# A helical minibinder for a phage tail assembly chaperone

Let's begin with a phenylalanine. It sits in a loop near the C-terminus of our target, a phage tail assembly chaperone from Cystobacterineae, and it offers a binder both a ring to lean on and a backbone open to hydrogen bonding.

Here is the target: MSLSRGATALHSVTSDTAAQEHRMSNKHKLLAKNRKVAKTIEIDGVKVDIIKPTMGDRLSLIEQARQAGDMNEKNEPTGERGGARLLARIAVCVIHDSETKHPMFSVNDVDELLHESWLEEFAADLSEVFNVSAEKMRGK

And here is our starting design, an 80-residue minibinder: SGMTLFEALQRAIREAREAVAALGLPPVSDAQVAFFLLPVYLDASLAIEDGSPLTVEDALERMREQGRRFVERERERARQ

Backbone model:
């Protein structure tokens, strides 16, 4: 079988496979959906990571909030409940379990999160990761 | 050195709370103001990250405008 392909055939097959595997490995590194941890905090005795949201995370958050009616087309919250639900959506977006590295919450938890006193307590920490600086070094 | 977007948010929150106090209205918390400003803050965050020419100073002014709407809402609530 592959023995009849001697060293040349094995080298050719191994070389092509190694190059293909290298390309796939590099592709997976760039599509891994890894999130950078901005900080780790403790909420009621539970260690959580607050991650730096990607552009896709930001888009998804805003689209979900608008579809749910938490904010209107003028970027006004629909009452105090709409604003609180937006903060809960931020928590769903950026809070990961520090041990498993997976999201701690899902969108189905938004309304339950409104009843947790820690949500407001950590509002600044949760909001801070959406910070940006104007890019001042572009085009150096 | 330039102000960051989050620093702009914190400044707009402070200014709205101070305006409420200066008008003699019932005091409000950071969270109450933040709930009202978050949509503008997040929209600005997305726009700047997406490469909009919007500056942090422009975003601050948008958050200040929203803060003035918050204050007016508190004035109206107090009259009713």
């Amino acid at each position: 079988m592959s023995l009849s392909r001697g060293a040349t055939a094995l080298h050719s097959v191994t070389s092509d496979t190694a190059a293909q595997e290298h390309r796939m490995s590099n592709k997976h590194k760039l599509l891994a959906k890894n999130r950078k941890v901005a900080k780790t905090i403790e909420i009621d005795g539970v260690k959580v990571d607050i991650i730096k949201p990607t552009m896709g995370d930001r888009l998804s958050l805003i689209e979900q909030a608008r579809q749910a009616g938490d904010m209107n087309e003028k970027n006004e919250p629909t009452g105090e409940r709409g604003g609180a639900r937006l903060l809960a959506r931020i928590a769903v977006c950026v809070i990961h379990d520090s041990e498993t590295k997976h999201p701690m919450f899902s969108v189905n938890d938004v309304d339950e999160l409104l009843h947790e006193s820690w949500l407001e307590e950590f509002a600044a920490d949760l909001s801070e990761v959406f910070n940006v600086s104007a890019e001042k070094m572009r085009g150096k | 050195s330039g102000m960051t977007l989050f620093e702009a948010l914190q400044r707009a929150i402070r200014e709205a709370r101070e305006a409420v106090a200066a008008l003699g209205l019932p005091p409000v918390s950071d969270a109450q103001v933040a709930f009202f400003l978050l949509p503008v803050y997040l929209d600005a965050s997305l726009a700047i990250e997406d490469g909009s020419p919007l500056t942090v100073e422009d975003a601050l002014e948008r958050m200040r405008e929203q803060g003035r709407r918050f204050v007016e809402r508190e004035r109206e609530r107090a009259r009713q």

Every structure and every effect on binding we discuss is predicted by computation, with nothing measured.

The binder lays its second helix across the site, beside that phenylalanine, the target's Phe130, while its first and third helices reach the edges. Each round makes substitutions in the parent sequence, meaning the best design so far, and a variant takes over only if it ranks higher.

## The central helix and the target's C-terminal loop

We start with L46Y. The binder's Leu46, on the second helix, rests against the target's Leu59 and Ile62. The variant ranks far lower, and no reliable bound arrangement emerges. A long, rigid ring with a polar tip probably fits this aliphatic patch poorly.

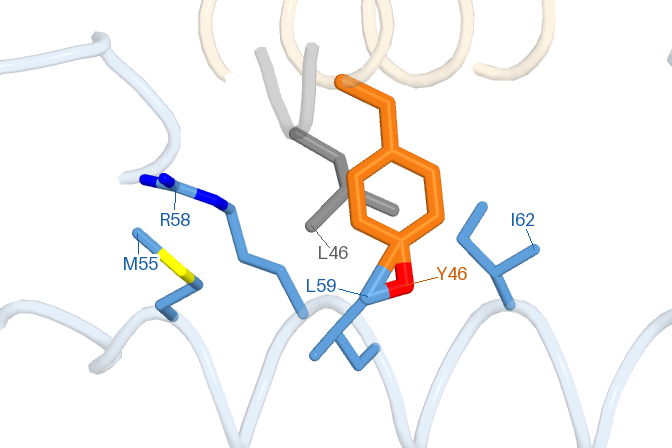
L46Y is shown with the old side chain in gray, the new one in orange, and target residues Met55, Arg58, Leu59 and Ile62 in blue. Dashes in these pictures mark polar contacts in a single prediction; some don't hold up in repeat predictions, and the text doesn't count them.

Round two pairs L5F, in the first helix, with I48V, in the second. Both original residues touch the target's Val132, and the binder's Leu5 hydrogen-bonds through its backbone to target Asn131 and Val132. The modelled interaction gets weaker. Both new side chains still meet Val132, and the ring reaches target Met137, but the backbone bond to Val132 disappears, as does the bond from binder Thr4 to Asn131. The fit along this loop may be disturbed, though we cannot say by which substitution.

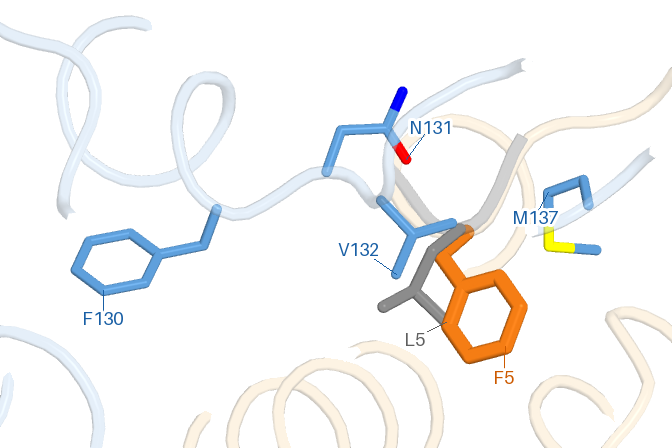
L5F appears beside target residues Phe130, Asn131, Val132 and Met137.

Next comes L38D, at a second-helix leucine that nestles against the target's Leu87 and Ile90. This is predicted to be very harmful. The binder finds no convincing placement, plausibly because burying a carboxylate among hydrocarbons strips away its water and supplies no partner in return.

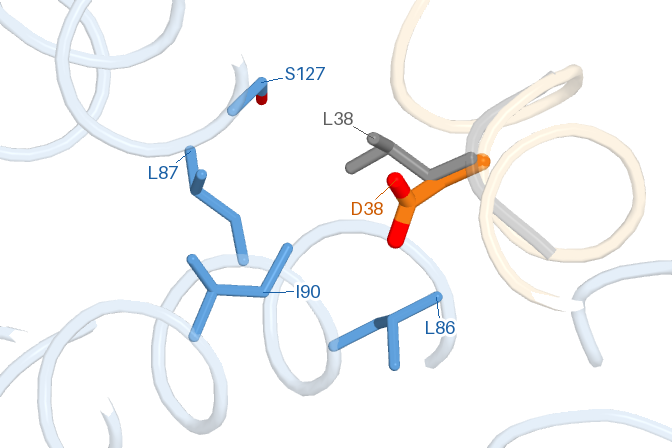
L38D is laid onto the earlier design's pose, near target Leu86, Leu87, Ile90 and Ser127.

One turn along, we have Y41M. The binder's Tyr41 lies against target Ser127 and Phe130 and hydrogen-bonds to the backbone of Ser127 and Asn131. The variant is expected to be a much weaker binder, and its position on the target is uncertain. Methionine is hydrophobic but has neither ring nor hydroxyl, so greasiness alone seems insufficient here.

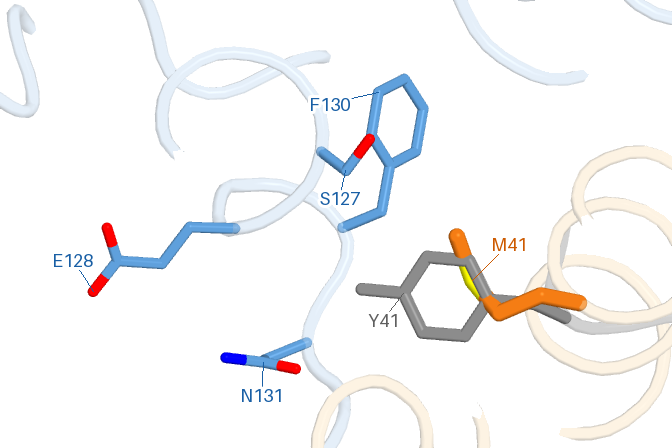
Y41M is drawn with target Ser127, Glu128, Phe130 and Asn131.

Round five combines F6Q and F36Y. The binder's Phe6, on the first helix, covers target Ala124, Ser127, Glu128 and Asn131, while its Phe36, on the second, touches target Pro77. Together the substitutions are predicted to weaken binding greatly, leaving no trustworthy complex to inspect. Losing the ring at position 6 is a reasonable explanation, but the added hydroxyl at 36 could contribute.

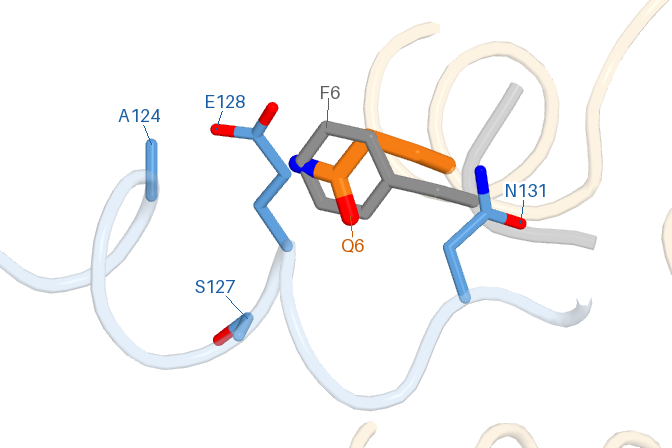
Target residues Ala124, Ser127, Glu128 and Asn131 accompany F6Q.

Now consider S45L with E49D, both on the second helix. The binder's Ser45 hydrogen-bonds to target Arg58 and the backbone of Phe130, and its Glu49 leans on the same arginine. This pair ranks far lower, with no well-defined binding mode. A leucine side chain cannot make serine's bonds and may crowd the spot, while aspartate shortens the reach at 49. Either could matter.

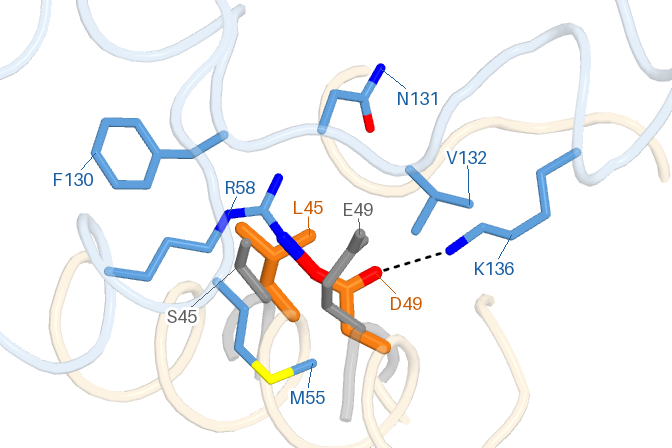
S45L and E49D are shown among target residues including Arg58, Phe130 and Lys136.

Round seven brings F35S and L42Y to the same helix. The binder's Phe35 lies over target Gly83, Ala84, Leu87 and Glu120, and its Leu42 sits among target Leu61, Leu86, Ile90 and Phe130. The modelled interaction gets much weaker, and the new contacts cannot be read reliably. We may be seeing lost hydrophobic cover at one position, crowding at the other, or both.

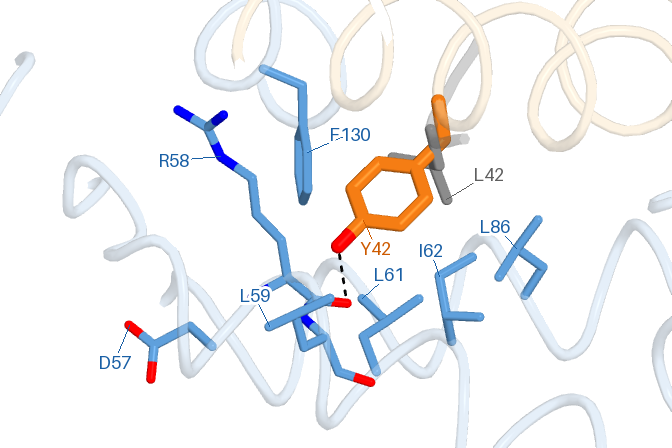
L42Y appears with nearby target residues, including Leu61, Ile62, Leu86 and Phe130.

With Y41H we return to the binder tyrosine that bonds to the target backbone at Ser127 and Asn131. The substitution is predicted to be severely harmful, and the binder has no settled placement. Histidine is aromatic and can hydrogen-bond, but it is shorter. Taken with methionine, it suggests that the site favors a ring carrying a polar group at tyrosine's reach. Our parent sequence is still the starting design.

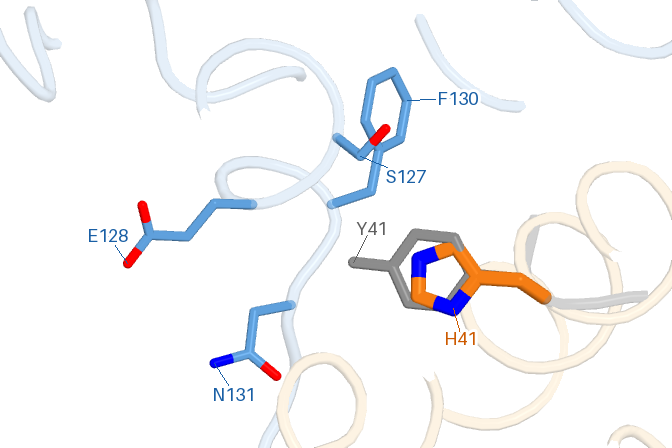
Y41H is superimposed on the earlier design's pose, beside target Ser127, Glu128, Phe130 and Asn131.

## The target loops on either side of the helix

Round nine is P39G. The binder's Pro39, within the second helix, contacts target Met71, Asn75, Pro77 and Leu86. The variant ranks higher and becomes the parent sequence. Glycine only grazes Met71, Asn75 and Leu86, and binder Leu5 loses its backbone bond to target Val132, so the contacts don't explain the gain. Perhaps removing a proline, which interrupts helical hydrogen bonding, lets the helix sit more comfortably.

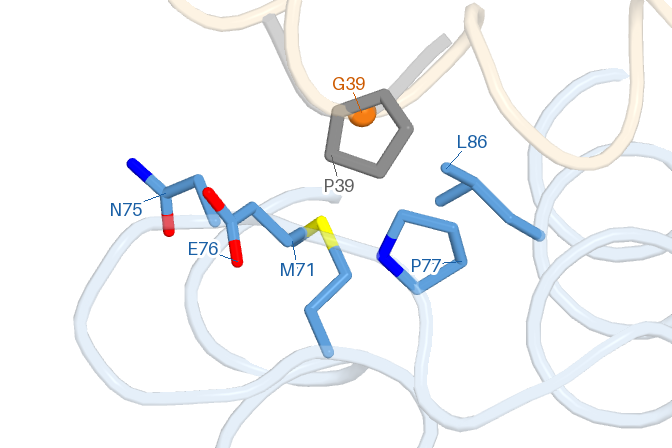
P39G is shown with target Met71, Asn75, Glu76, Pro77 and Leu86.

On this new parent we try F6P and E49K. The binder's Phe6 still covers the target surface from Ala124 to Asn131, and its Glu49 now forms a salt bridge with target Lys136. We get what is expected to be a far weaker binder, without a dependable complex. Proline removes the aromatic ring and the backbone amide hydrogen, while lysine could repel Lys136, and this round cannot separate those effects.

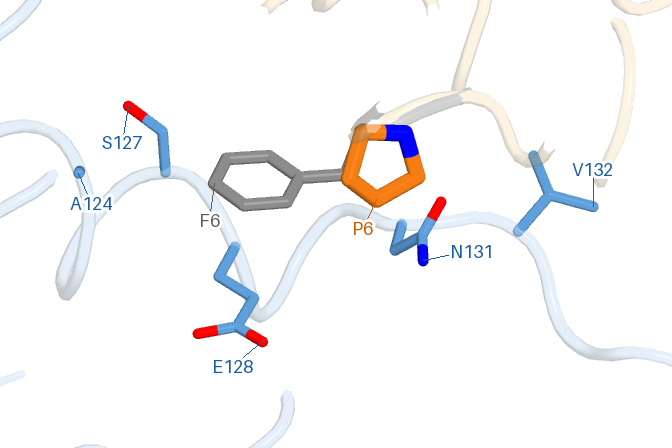
F6P is placed on the earlier design's pose, with target Ala124, Ser127, Glu128, Asn131 and Val132.

Then comes D43T, at a second-helix aspartate that touches and hydrogen-bonds to the target's Asn75. This is predicted to strengthen binding, and we carry it forward alongside P39G. Threonine keeps the bond and adds contact with target Ile62. Elsewhere, binder Gln66 meets target Glu76, while binder Leu42 leaves target Leu86. Threonine seems suited to this boundary, having a hydroxyl for the polar neighbor and a methyl for the nonpolar one.

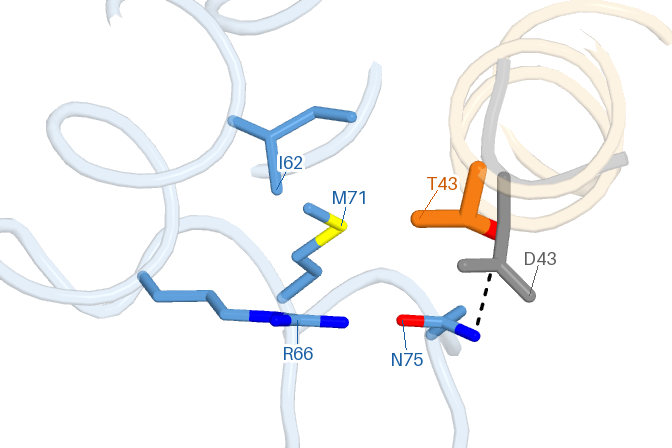
D43T is drawn beside target Ile62, Arg66, Met71 and Asn75.

Next door, A44S changes a binder alanine that has no lasting contact with the target. It is predicted to be harmless, ranking about the same, so the parent sequence stays. Binder Leu38 picks up target Leu86, but the serine itself finds no steady partner, which probably explains the indifference.

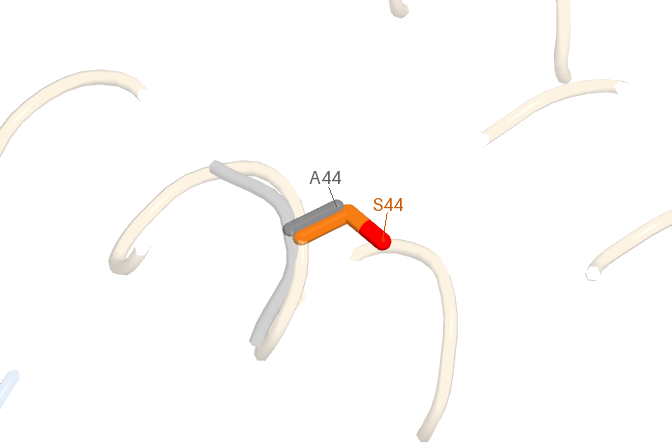
A44S is shown with no target residue close enough to be drawn.

## The charged rim

Round thirteen moves to the third helix with R77E, where the binder's arginine forms a salt bridge with target Glu80. The variant ranks lower. The new glutamate makes no persistent contact, and binder Glu49 also stops resting against target Lys136. The likely cost is replacing an attraction with a like charge near an acidic part of the target.

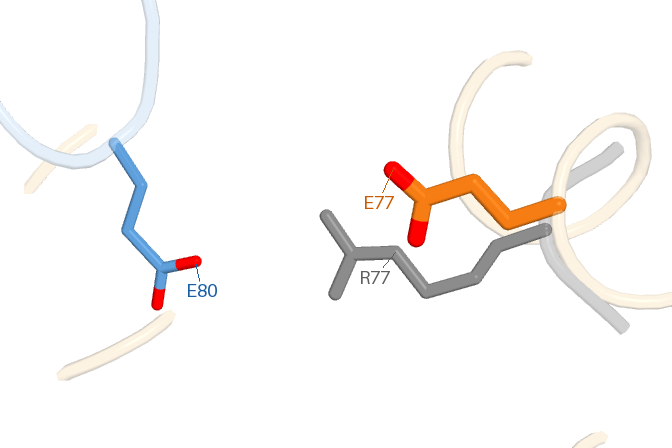
R77E appears with the target's Glu80.

What about E49M? In the current parent, the binder's Glu49 touches target Arg58, Val132 and Lys136, forming salt bridges with both basic residues. The modelled interaction is essentially unchanged, and we keep glutamate. Methionine still lies against Arg58 and Val132, and binder Phe35 gains contact with target Glu80. Apparently these salt bridges are dispensable, or nonpolar contact makes up for them.

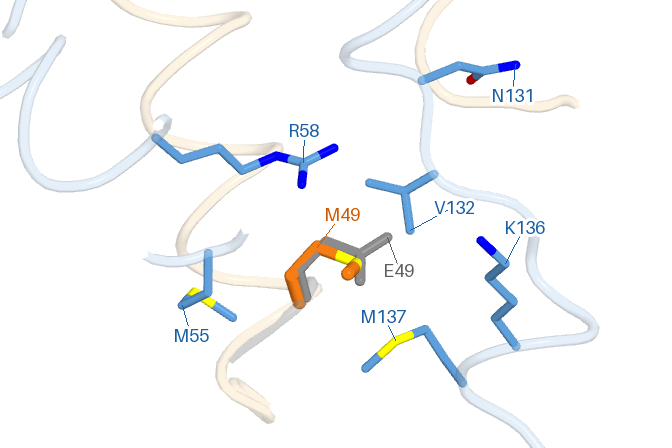
E49M is shown among target residues including Arg58, Val132 and Lys136.

Round fifteen joins L46G with E49G, changing the binder leucine that meets target Leu59 and Ile62 along with that same bridging glutamate. The pair is predicted to weaken binding sharply. Binder Gly46 merely brushes target Arg58, and Gly49 holds no steady contact. Binder Thr43 and Gln66 lose touch with target Ile62 and Glu76, respectively, although binder Leu38 gains target Leu86. Since position 49 tolerates methionine, the missing leucine is a suspect, but either glycine could also loosen the helix.

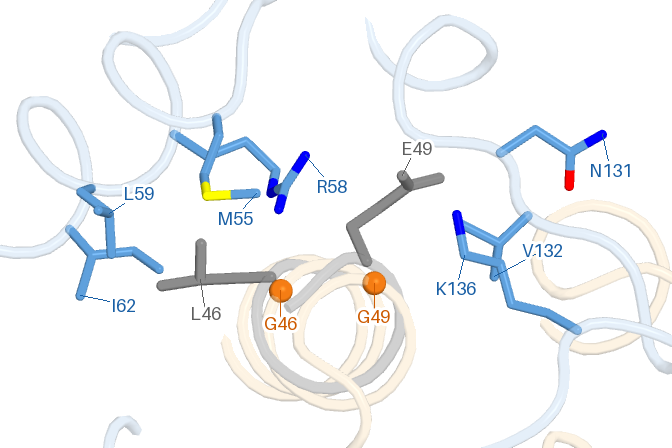
L46G and E49G appear with target residues including Arg58, Leu59, Ile62 and Lys136.

## The hydrophobic surface and its borders

Now take F35V with L42T. The binder's Phe35 covers target Gly83, Ala84, Leu87 and Glu120, and its Leu42 currently touches target Ile90 and Phe130. This variant ranks far lower and yields no credible docked structure. Both replacements are smaller and branch near the backbone, so poorer filling or a less stable helix could be responsible.

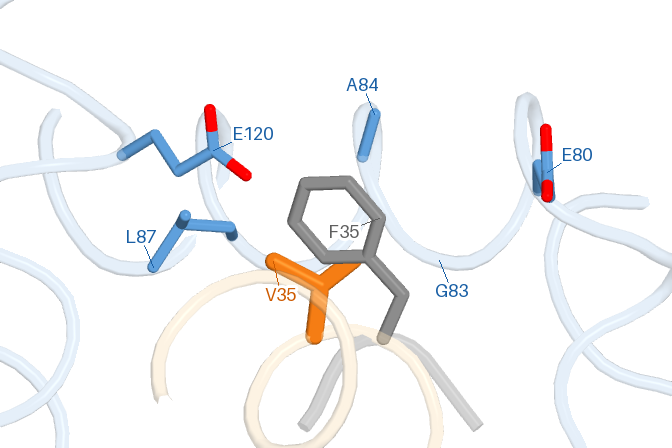
F35V is drawn with target Glu80, Gly83, Ala84, Leu87 and Glu120.

F35W changes that same binder phenylalanine alone, over the same patch. The result is expected to be a weaker binder. Tryptophan retains target Gly83, Ala84 and Leu87 but loses Glu120, while binder Leu38 gains target Leu86. The larger ring reaches nothing new and may be awkward to fit against the target helix.

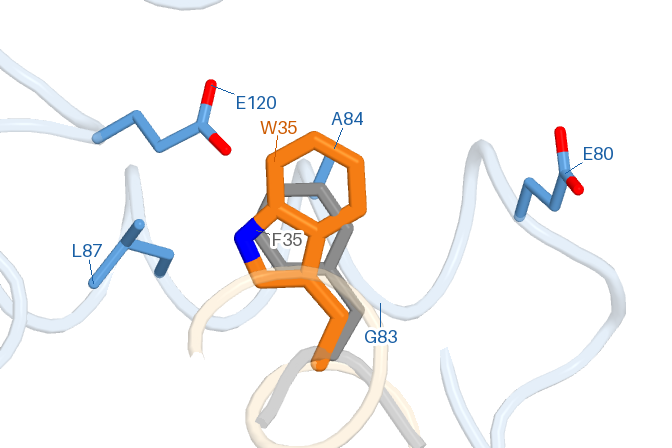
Target Glu80, Gly83, Ala84, Leu87 and Glu120 are shown around F35W.

Round eighteen couples F6E with T55S. The binder's Phe6 lies across target Ala124, Ser127, Glu128 and Asn131, whereas its Thr55, in a loop, has no regular target partner. The combination is predicted to be very harmful, and the bound arrangement is unresolved. An acid in place of a ring beside Glu128 is the more obvious suspect, although position 6 has never been changed alone.

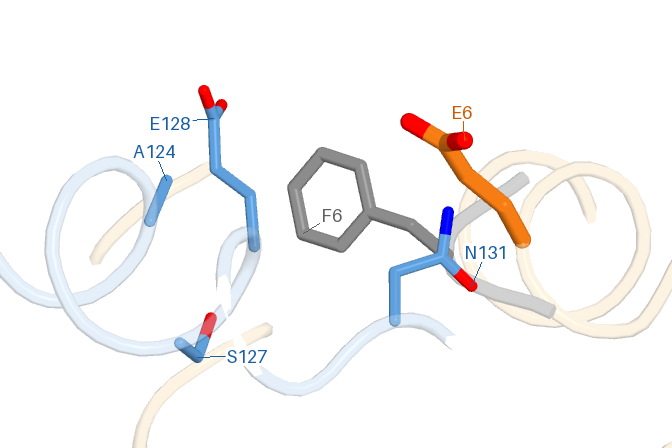
F6E appears beside target Ala124, Ser127, Glu128 and Asn131.

Round nineteen makes F35I and D50L, toward opposite ends of the second helix. The binder's Phe35 still spans target Gly83, Ala84, Leu87 and Glu120, and its Asp50 scarcely reaches target Met55. The modelled interaction gets stronger, and both substitutions are kept. Binder Ile35 touches just Gly83 and Ala84, and Leu50 settles against Met55, while binder Glu49 no longer leans on target Lys136. Pairing leucine with methionine plausibly extends the hydrophobic interface, but neither substitution can take the credit alone.

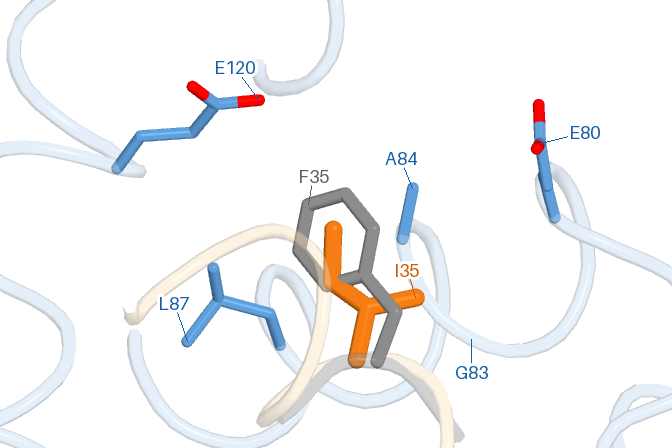
F35I is shown with target Glu80, Gly83, Ala84, Leu87 and Glu120.

## The whole interface

That gives us the best design of the series, which carries F35I, P39G, D43T and D50L. It ranks far higher than the start, and its interface is predicted with confidence.

Here is its sequence: SGMTLFEALQRAIREAREAVAALGLPPVSDAQVAIFLLGVYLTASLAIELGSPLTVEDALERMREQGRRFVERERERARQ

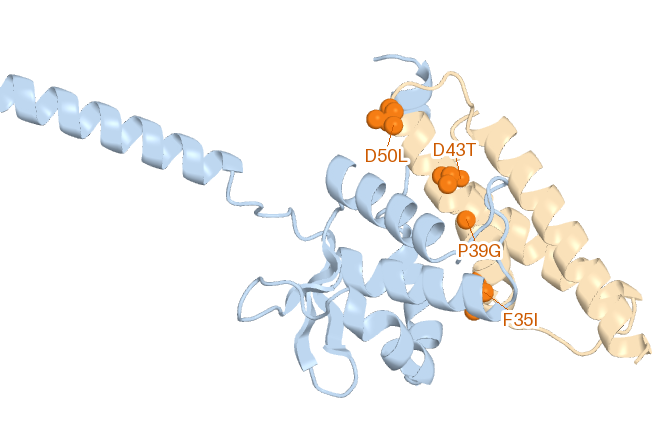
The whole final complex has the target in pale blue and the binder in pale orange, with side chains that differ from the start as orange spheres.

So what does this target want? The predictions favor an aliphatic stripe on the binder's second helix, with Leu38, Leu42 and Leu46 facing the target surface formed by Leu87, Ile90, Phe130, Leu59 and Ile62. Beside it, they favor binder Tyr41, whose ring and hydroxyl engage the target around Phe130. The binder's aromatic Phe6 and small, polar Ser45 also look worth keeping, though that evidence comes from paired substitutions.

Around this core, the predictions prefer glycine to proline at binder position 39, threonine to aspartate at 43, and isoleucine at 35 together with leucine at 50. They favor arginine at 77, opposite target Glu80, while binder position 44 accepts serine and 49 accepts methionine.

As for what to avoid on the binder, the predictions count against an acid at 38 or 77, tyrosine at 46, tryptophan at 35, and methionine or histidine at 41. They favor a snug hydrophobic fit in the middle, bordered by hydrogen bonds to the target's exposed backbone.